Engineer: The target is a DUF2155 domain-containing protein from Alphaproteobacteria, and the binder is a nanobody.

Target: MRAFWLTLGLCLAAGAGAAQEVATVAQGAILRGLDKINGQASDLDLANGEMGAFGTLDVELGECRYPEGNPAGDSYAYLTIREQNGGAVVFSGWMLASSPALNALEHARYDIWVLRCKI

Starting nanobody: QVQLQESGGGLVQAGGSLRLSCAASGFNDAVELMGWYRQAPGKEREFVAAIDKSGGKDYADSVKGRFTISRDNAKNTVYLQMNSLKPEDTAVYYCAAVDFGGSHVDKYWGQGTQVTVSS

Here is the predicted structure of the unmutated complex.
């Protein structure tokens, strides 16, 4: 009697696992502000933790992050934006340079968005 | 383990419709940002549409009025309704998810689903 060992090769189908793109901390961010009433635009050049003014708003950059190994791929900036003179926070969260319409500042007069991280 | 499971791709005649789905798993909460990119042969991956957790939407100019993005936050699932399809919409469509936390920003990519539009 010859015993045949059938080695059942376990062909595990590769799961639908996602490829991860890890983001790393940059030195700061370049932001753009637009005054929708007068049409004036200017850039804010902020280091991490720095605050700048645009119109009646104070804009604080927490940090900017970019995809590790692909710095041109996107930029993610954590912003806290508030009305000046001890006014309310009107935005707090992450913005994306690739999709400025998402997680946008909702303000009647001003738009502010991320152009890129400073690497 | 994070997974992005795309479905709904296939072959369709010009003027037809397809509905893509992408279910995200391995996240604790509703994912902040979900969207779709596409890559035609010999071309760079390009943005198609994205939707934030609050329902804010963004579209590439080439698909506005024809494509509609939506999401179900309870299921962490994003949908792309593609109407009035053209041969130039032929591509591999990739689901993307961006997860924001206080200490991380991570972007995940699905494996892609083929959409082919015949004339």

Where do they meet?

Analyst: The nanobody's CDR3 covers target strands bearing Tyr76, Trp94 and Leu96. CDR2 meets the target loop around Leu102, while the end of CDR3 and nearby framework pair with the backbone of target Ala18 to Glu21. All structures and binding effects here are computed, not measured.

Engineer: Good or bad for binding: Leu33→Tyr/Lys57→Val/Lys107→His in the nanobody?

Analyst: Very bad, by prediction. Originally, Leu33 rests on target Leu96 and Leu102, Lys57 grazes that loop, and Lys107 pairs backbones with target Glu21. The variant cannot be placed reliably, so the cause is unclear.

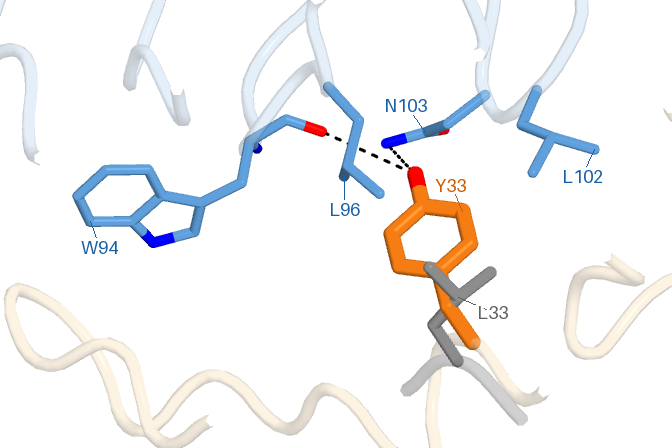
Leu33→Tyr, with the old side chain gray, the new one orange, and target residues including Leu96 and Leu102 blue. Here and below, any dashes link polar atoms that lie close in one sampled model; only those that persist from model to model count as bonds in the text.

Engineer: Would Gly56→Arg/Ser103→Arg bind weaker than the running best, or stronger?

Analyst: Probably neither; they are predicted roughly equal. Both original residues only skim the target. Arg56 in CDR2 adds a salt bridge to target Glu106, and the backbone of Arg103 in CDR3 hydrogen-bonds to target Arg65. These contacts bring no evident gain, so the starting design stays.

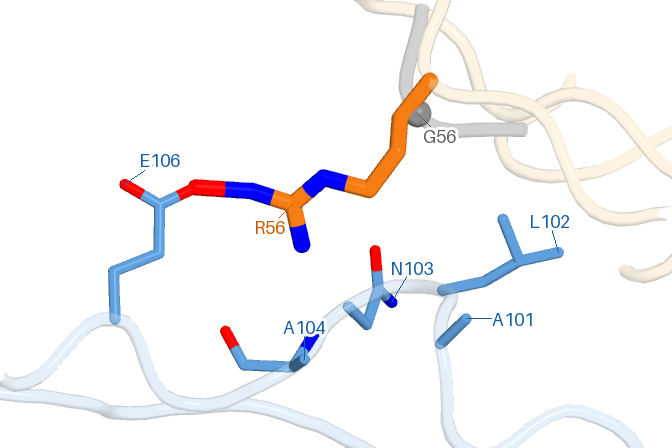
Gly56→Arg beside target Leu102 and Glu106.

Engineer: Is Phe100→Ile/Tyr108→Phe an improvement or a regression?

Analyst: A large predicted regression. In CDR3, Phe100 lies against target Trp94 and Leu96, and Tyr108 against target Ala18 and Gln20. Losing the first's ring or the second's hydroxyl could matter, but no dependable complex emerges to say which.

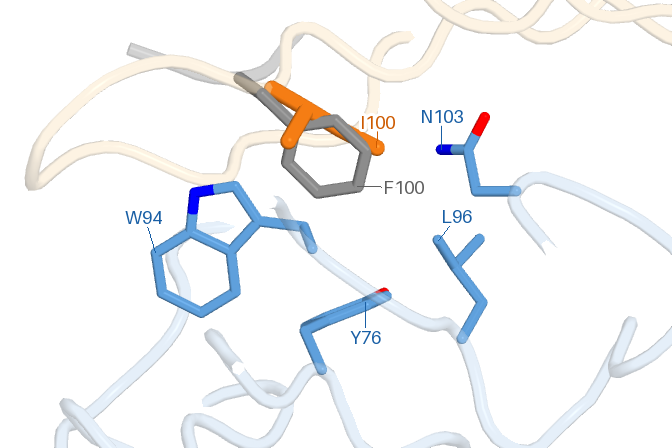
Phe100→Ile with target Trp94 and Leu96.

Engineer: Is Lys107→Ile/Tyr108→Met bad news for binding?

Analyst: Yes, predicted binding suffers badly. Both positions lie along target Ala18 to Glu21. The new side chains may disturb that pairing, though their placement is uncertain.

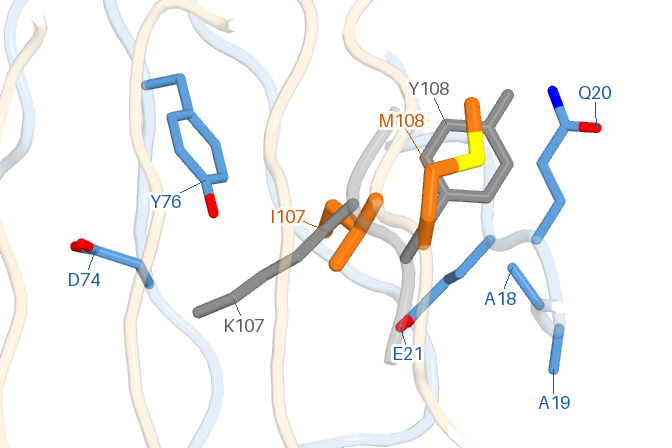
Lys107→Ile/Tyr108→Met near target Ala18, Gln20 and Glu21.

Engineer: Good or bad: Asp52→Asn/Asp58→Glu/Phe100→Met?

Analyst: Neither, as modelled. Asn52 loses aspartate's hydrogen bond to the target's Asn103 backbone, while the longer Glu58 reaches target Ser99 as well as Leu102. Met100 keeps phenylalanine's contacts with target Trp94 and Leu96. Gains and losses may cancel, and nothing is carried forward.

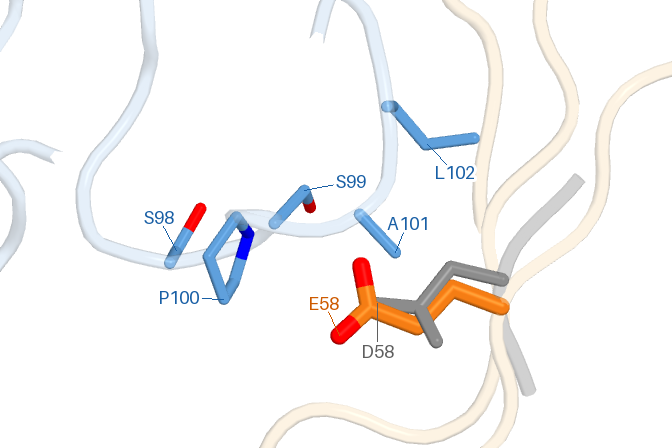
Asp58→Glu beside target Ser98 to Leu102.

Engineer: Would Asp58→Glu/Phe100→Met/Lys107→Val bind weaker or stronger?

Analyst: Weaker, the prediction says. The original residues touch target Leu102, Trp94, Leu96 and Glu21, but the new contacts are unresolved. This differs from the previous design at both 52 and 107, so valine alone cannot be blamed.

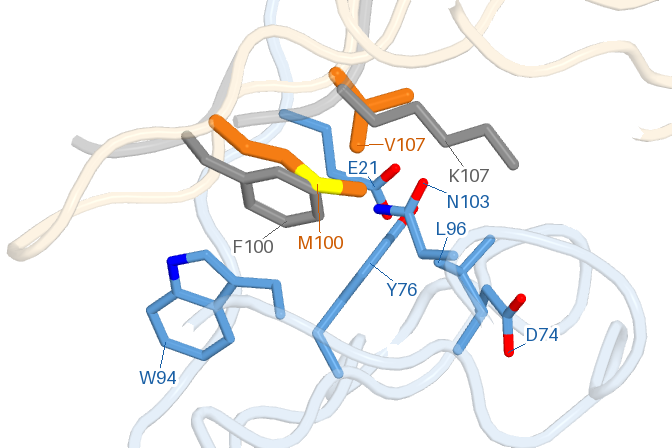
Phe100→Met/Lys107→Val with target Glu21, Tyr76 and Trp94.

Engineer: Is Asp52→Tyr/Ser103→Trp an improvement or a regression?

Analyst: A steep computed regression. Asp52 had bonded to the target's Asn103 backbone, and Ser103 had brushed target Arg65. Two bulky rings may not fit, but that is a guess without a trustworthy structure.

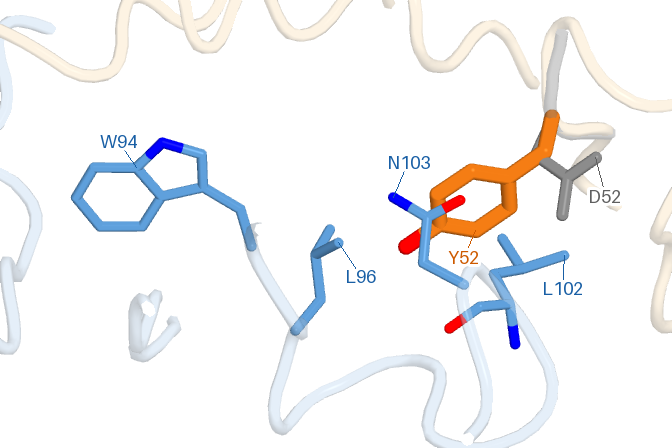
Asp52→Tyr laid onto the earlier design's pose, near target Leu102 and Asn103.

Engineer: Frankly, is Gly56→Arg/Asp58→Glu/Val105→Leu bad news?

Analyst: No, good news: predicted binding rises, and this becomes the running best. Arg56 supplies the charge glycine lacked to pair with target Glu106. Where Asp58 touched only target Leu102, Glu58 spans Ser99 to Leu102 and hydrogen-bonds to the Ala101 backbone. Leu105 keeps valine's contacts with target Tyr76 and Trp94 but gives up Ala23 and Arg65. A fuller grip on the loop may explain the gain, though no mutation is isolated.

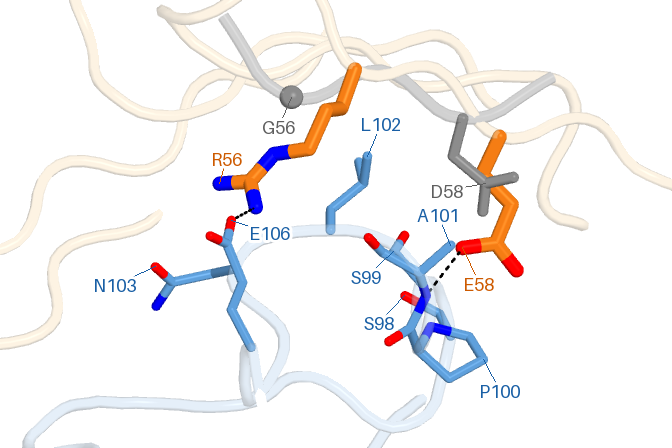
Gly56→Arg/Asp58→Glu with target Ser99, Ala101, Leu102 and Glu106.

Engineer: On that new background, good or bad: Asp52→Thr/Tyr108→His?

Analyst: Predicted to be very bad. Asp52 now only grazes the target, whereas Tyr108 still lies on target Ala18 and Gln20. That casts suspicion on replacing the tyrosine, but the variant has no reliable placement to confirm it.

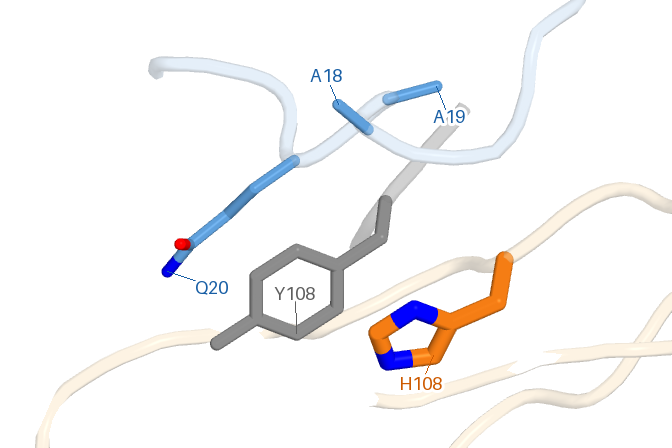
Tyr108→His beside target Ala18, Ala19 and Gln20.

Engineer: Would Asp52→Gly/Phe100→Leu/Leu105→Tyr bind weaker or stronger?

Analyst: Much weaker is the expectation. Phe100 and Leu105 both lean on target Trp94, so reshaping them together may spoil that hydrophobic fit. Where their replacements sit is unresolved.

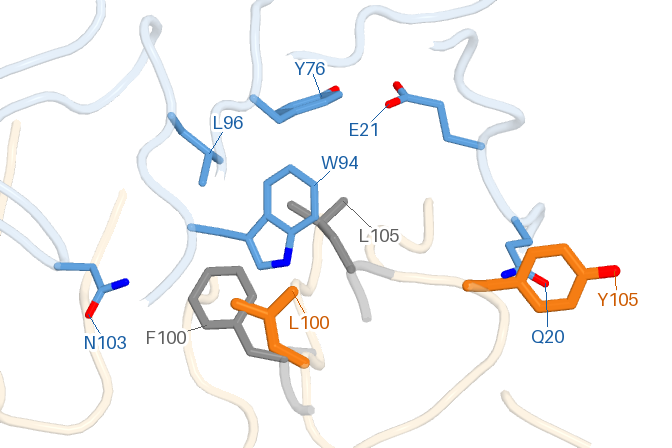
Phe100→Leu/Leu105→Tyr laid onto the earlier design's pose, with target Tyr76, Trp94 and Leu96.

Engineer: Is Leu33→Ile/Asp52→Asn/Lys57→Ala an improvement or a regression?

Analyst: A predicted regression. In CDR1, Ile33 reaches target Leu96 and Leu102, where leucine now meets only the latter. Asn52 gains hydrogen bonds to target Leu102 and Asn103, and position 57 stays peripheral. Elsewhere, however, bonds to target Gly17, Trp94 and Ser98 disappear, perhaps outweighing the gains.

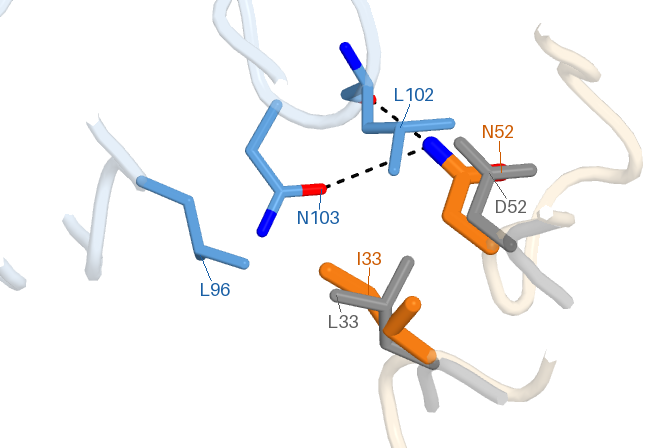
Leu33→Ile/Asp52→Asn with target Leu96, Leu102 and Asn103.

Engineer: Is Leu33→Ile/Ser103→Arg bad news?

Analyst: No, modelled binding rises, and both mutations join the running best. Ile33 again adds target Leu96. Ser103 had a backbone bond to target Trp94; Arg103 instead lies against target Tyr78, a ring suited to arginine's long, flat-ended side chain. Each mutation appeared earlier in a design that did not improve, so context seems to matter.

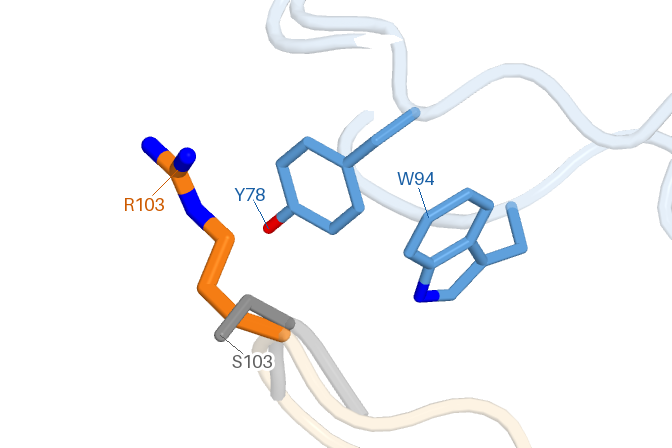
Ser103→Arg beside target Tyr78 and Trp94.

Engineer: Good or bad: Phe100→Val/Gly102→Trp/Lys107→Ile?

Analyst: Very bad, as computed. The smaller Val100 keeps target Trp94 but loses Asn103, and Trp102 finds no stable partner where glycine grazed the surface. Ile107 retains the backbone pairing with target Glu21 but loses lysine's salt bridge to Asp74. The binder's Arg103 also leaves target Tyr78, suggesting that CDR3 shifts.

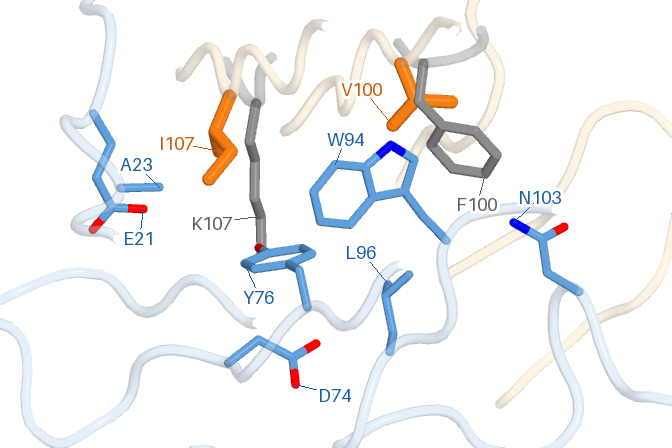
Phe100→Val/Lys107→Ile with target Glu21, Asp74 and Trp94.

Engineer: Would Arg56→Phe/His104→Trp bind weaker or stronger?

Analyst: Weaker, by prediction. Uncharged Phe56 cannot keep the salt bridge to target Glu106, while Trp104 preserves histidine's backbone bond to target Trp94. Lost charge pairing is a plausible cause, especially as the binder's Lys107 also loses its bridge to target Asp74.

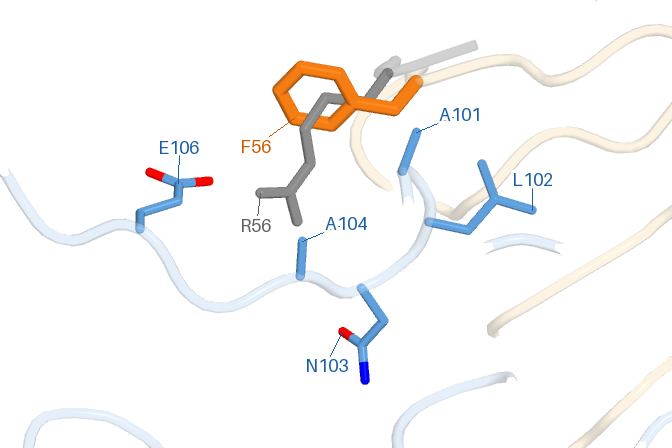
Arg56→Phe near target Ala101, Leu102 and Glu106.

Engineer: Is Arg103→Ala/Asp106→Asn/Tyr108→Val an improvement or a regression?

Analyst: A major modelled regression. Ala103 loses target Tyr78, and Asn106 loses the hydrogen bond to target Gln20. Val108 still touches target Ala18 and Gln20, but the binder's His104 and Leu105 both release target Trp94. The damage seems spread along CDR3.

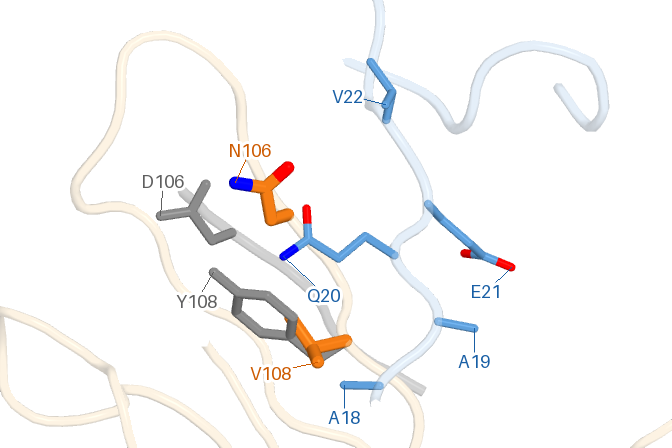
Asp106→Asn/Tyr108→Val along target Ala18 to Val22.

Engineer: Is Val98→Phe/Phe100→Met/Lys107→Val bad news?

Analyst: No, predicted binding rises, and these mutations are kept. Val98 scarcely reached target Leu96; the larger Phe98 presses on both Leu96 and Tyr76. Met100 keeps target Trp94 and trades Asn103 for Leu96. Val107 holds target Glu21 and Tyr76 but loses the salt bridge to Asp74, which now hydrogen-bonds with the binder's Tyr37. Phe98 may fill spare hydrophobic space, though its contribution is not isolated.

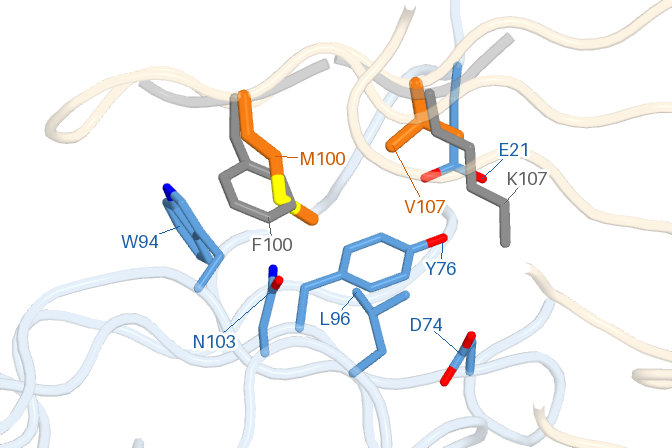
Phe100→Met/Lys107→Val with target Asp74, Tyr76, Trp94 and Leu96.

Engineer: Which design is best overall?

Analyst: That one, which is predicted to bind far better than the start, with a confidently modelled interface. It carries Leu33→Ile/Gly56→Arg/Asp58→Glu/Val98→Phe/Phe100→Met/Ser103→Arg/Val105→Leu/Lys107→Val.

Final nanobody: QVQLQESGGGLVQAGGSLRLSCAASGFNDAVEIMGWYRQAPGKEREFVAAIDKSGRKEYADSVKGRFTISRDNAKNTVYLQMNSLKPEDTAVYYCAAFDMGGRHLDVYWGQGTQVTVSS

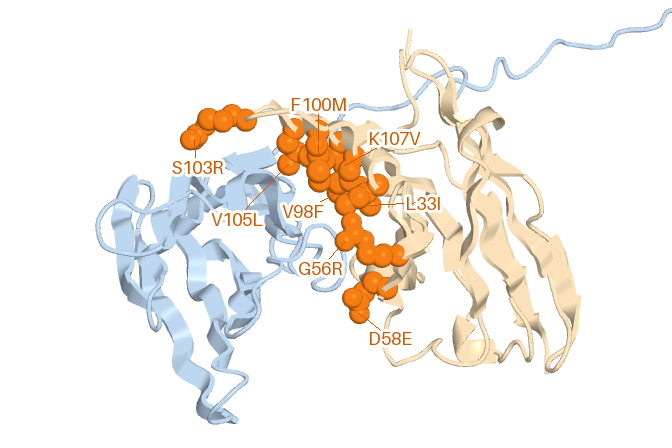
The whole final complex, with the target pale blue, the binder pale orange, and side chains that differ from the start as orange spheres.

Engineer: What does this target want from a binder?

Analyst: The predictions favor hydrophobic cover for target Tyr76, Trp94 and Leu96, supplied by binder Ile33, Phe98, Met100 and Leu105. Around that core they favor long polar side chains: Arg56 opposite target Glu106, Glu58 at the target's Ala101 backbone, and Arg103 on target Tyr78. Binder positions 107 and 109 pair backbones with target Glu21 and Ala19, and 107 need not be charged.

They also favor keeping the binder's Tyr108, since every design replacing it fares far worse. So do those with branched Ile, Leu or Val at 100, or with new aromatic rings at 52, 102, 103 or 105. These mutations always come with others, so each warning remains an inference.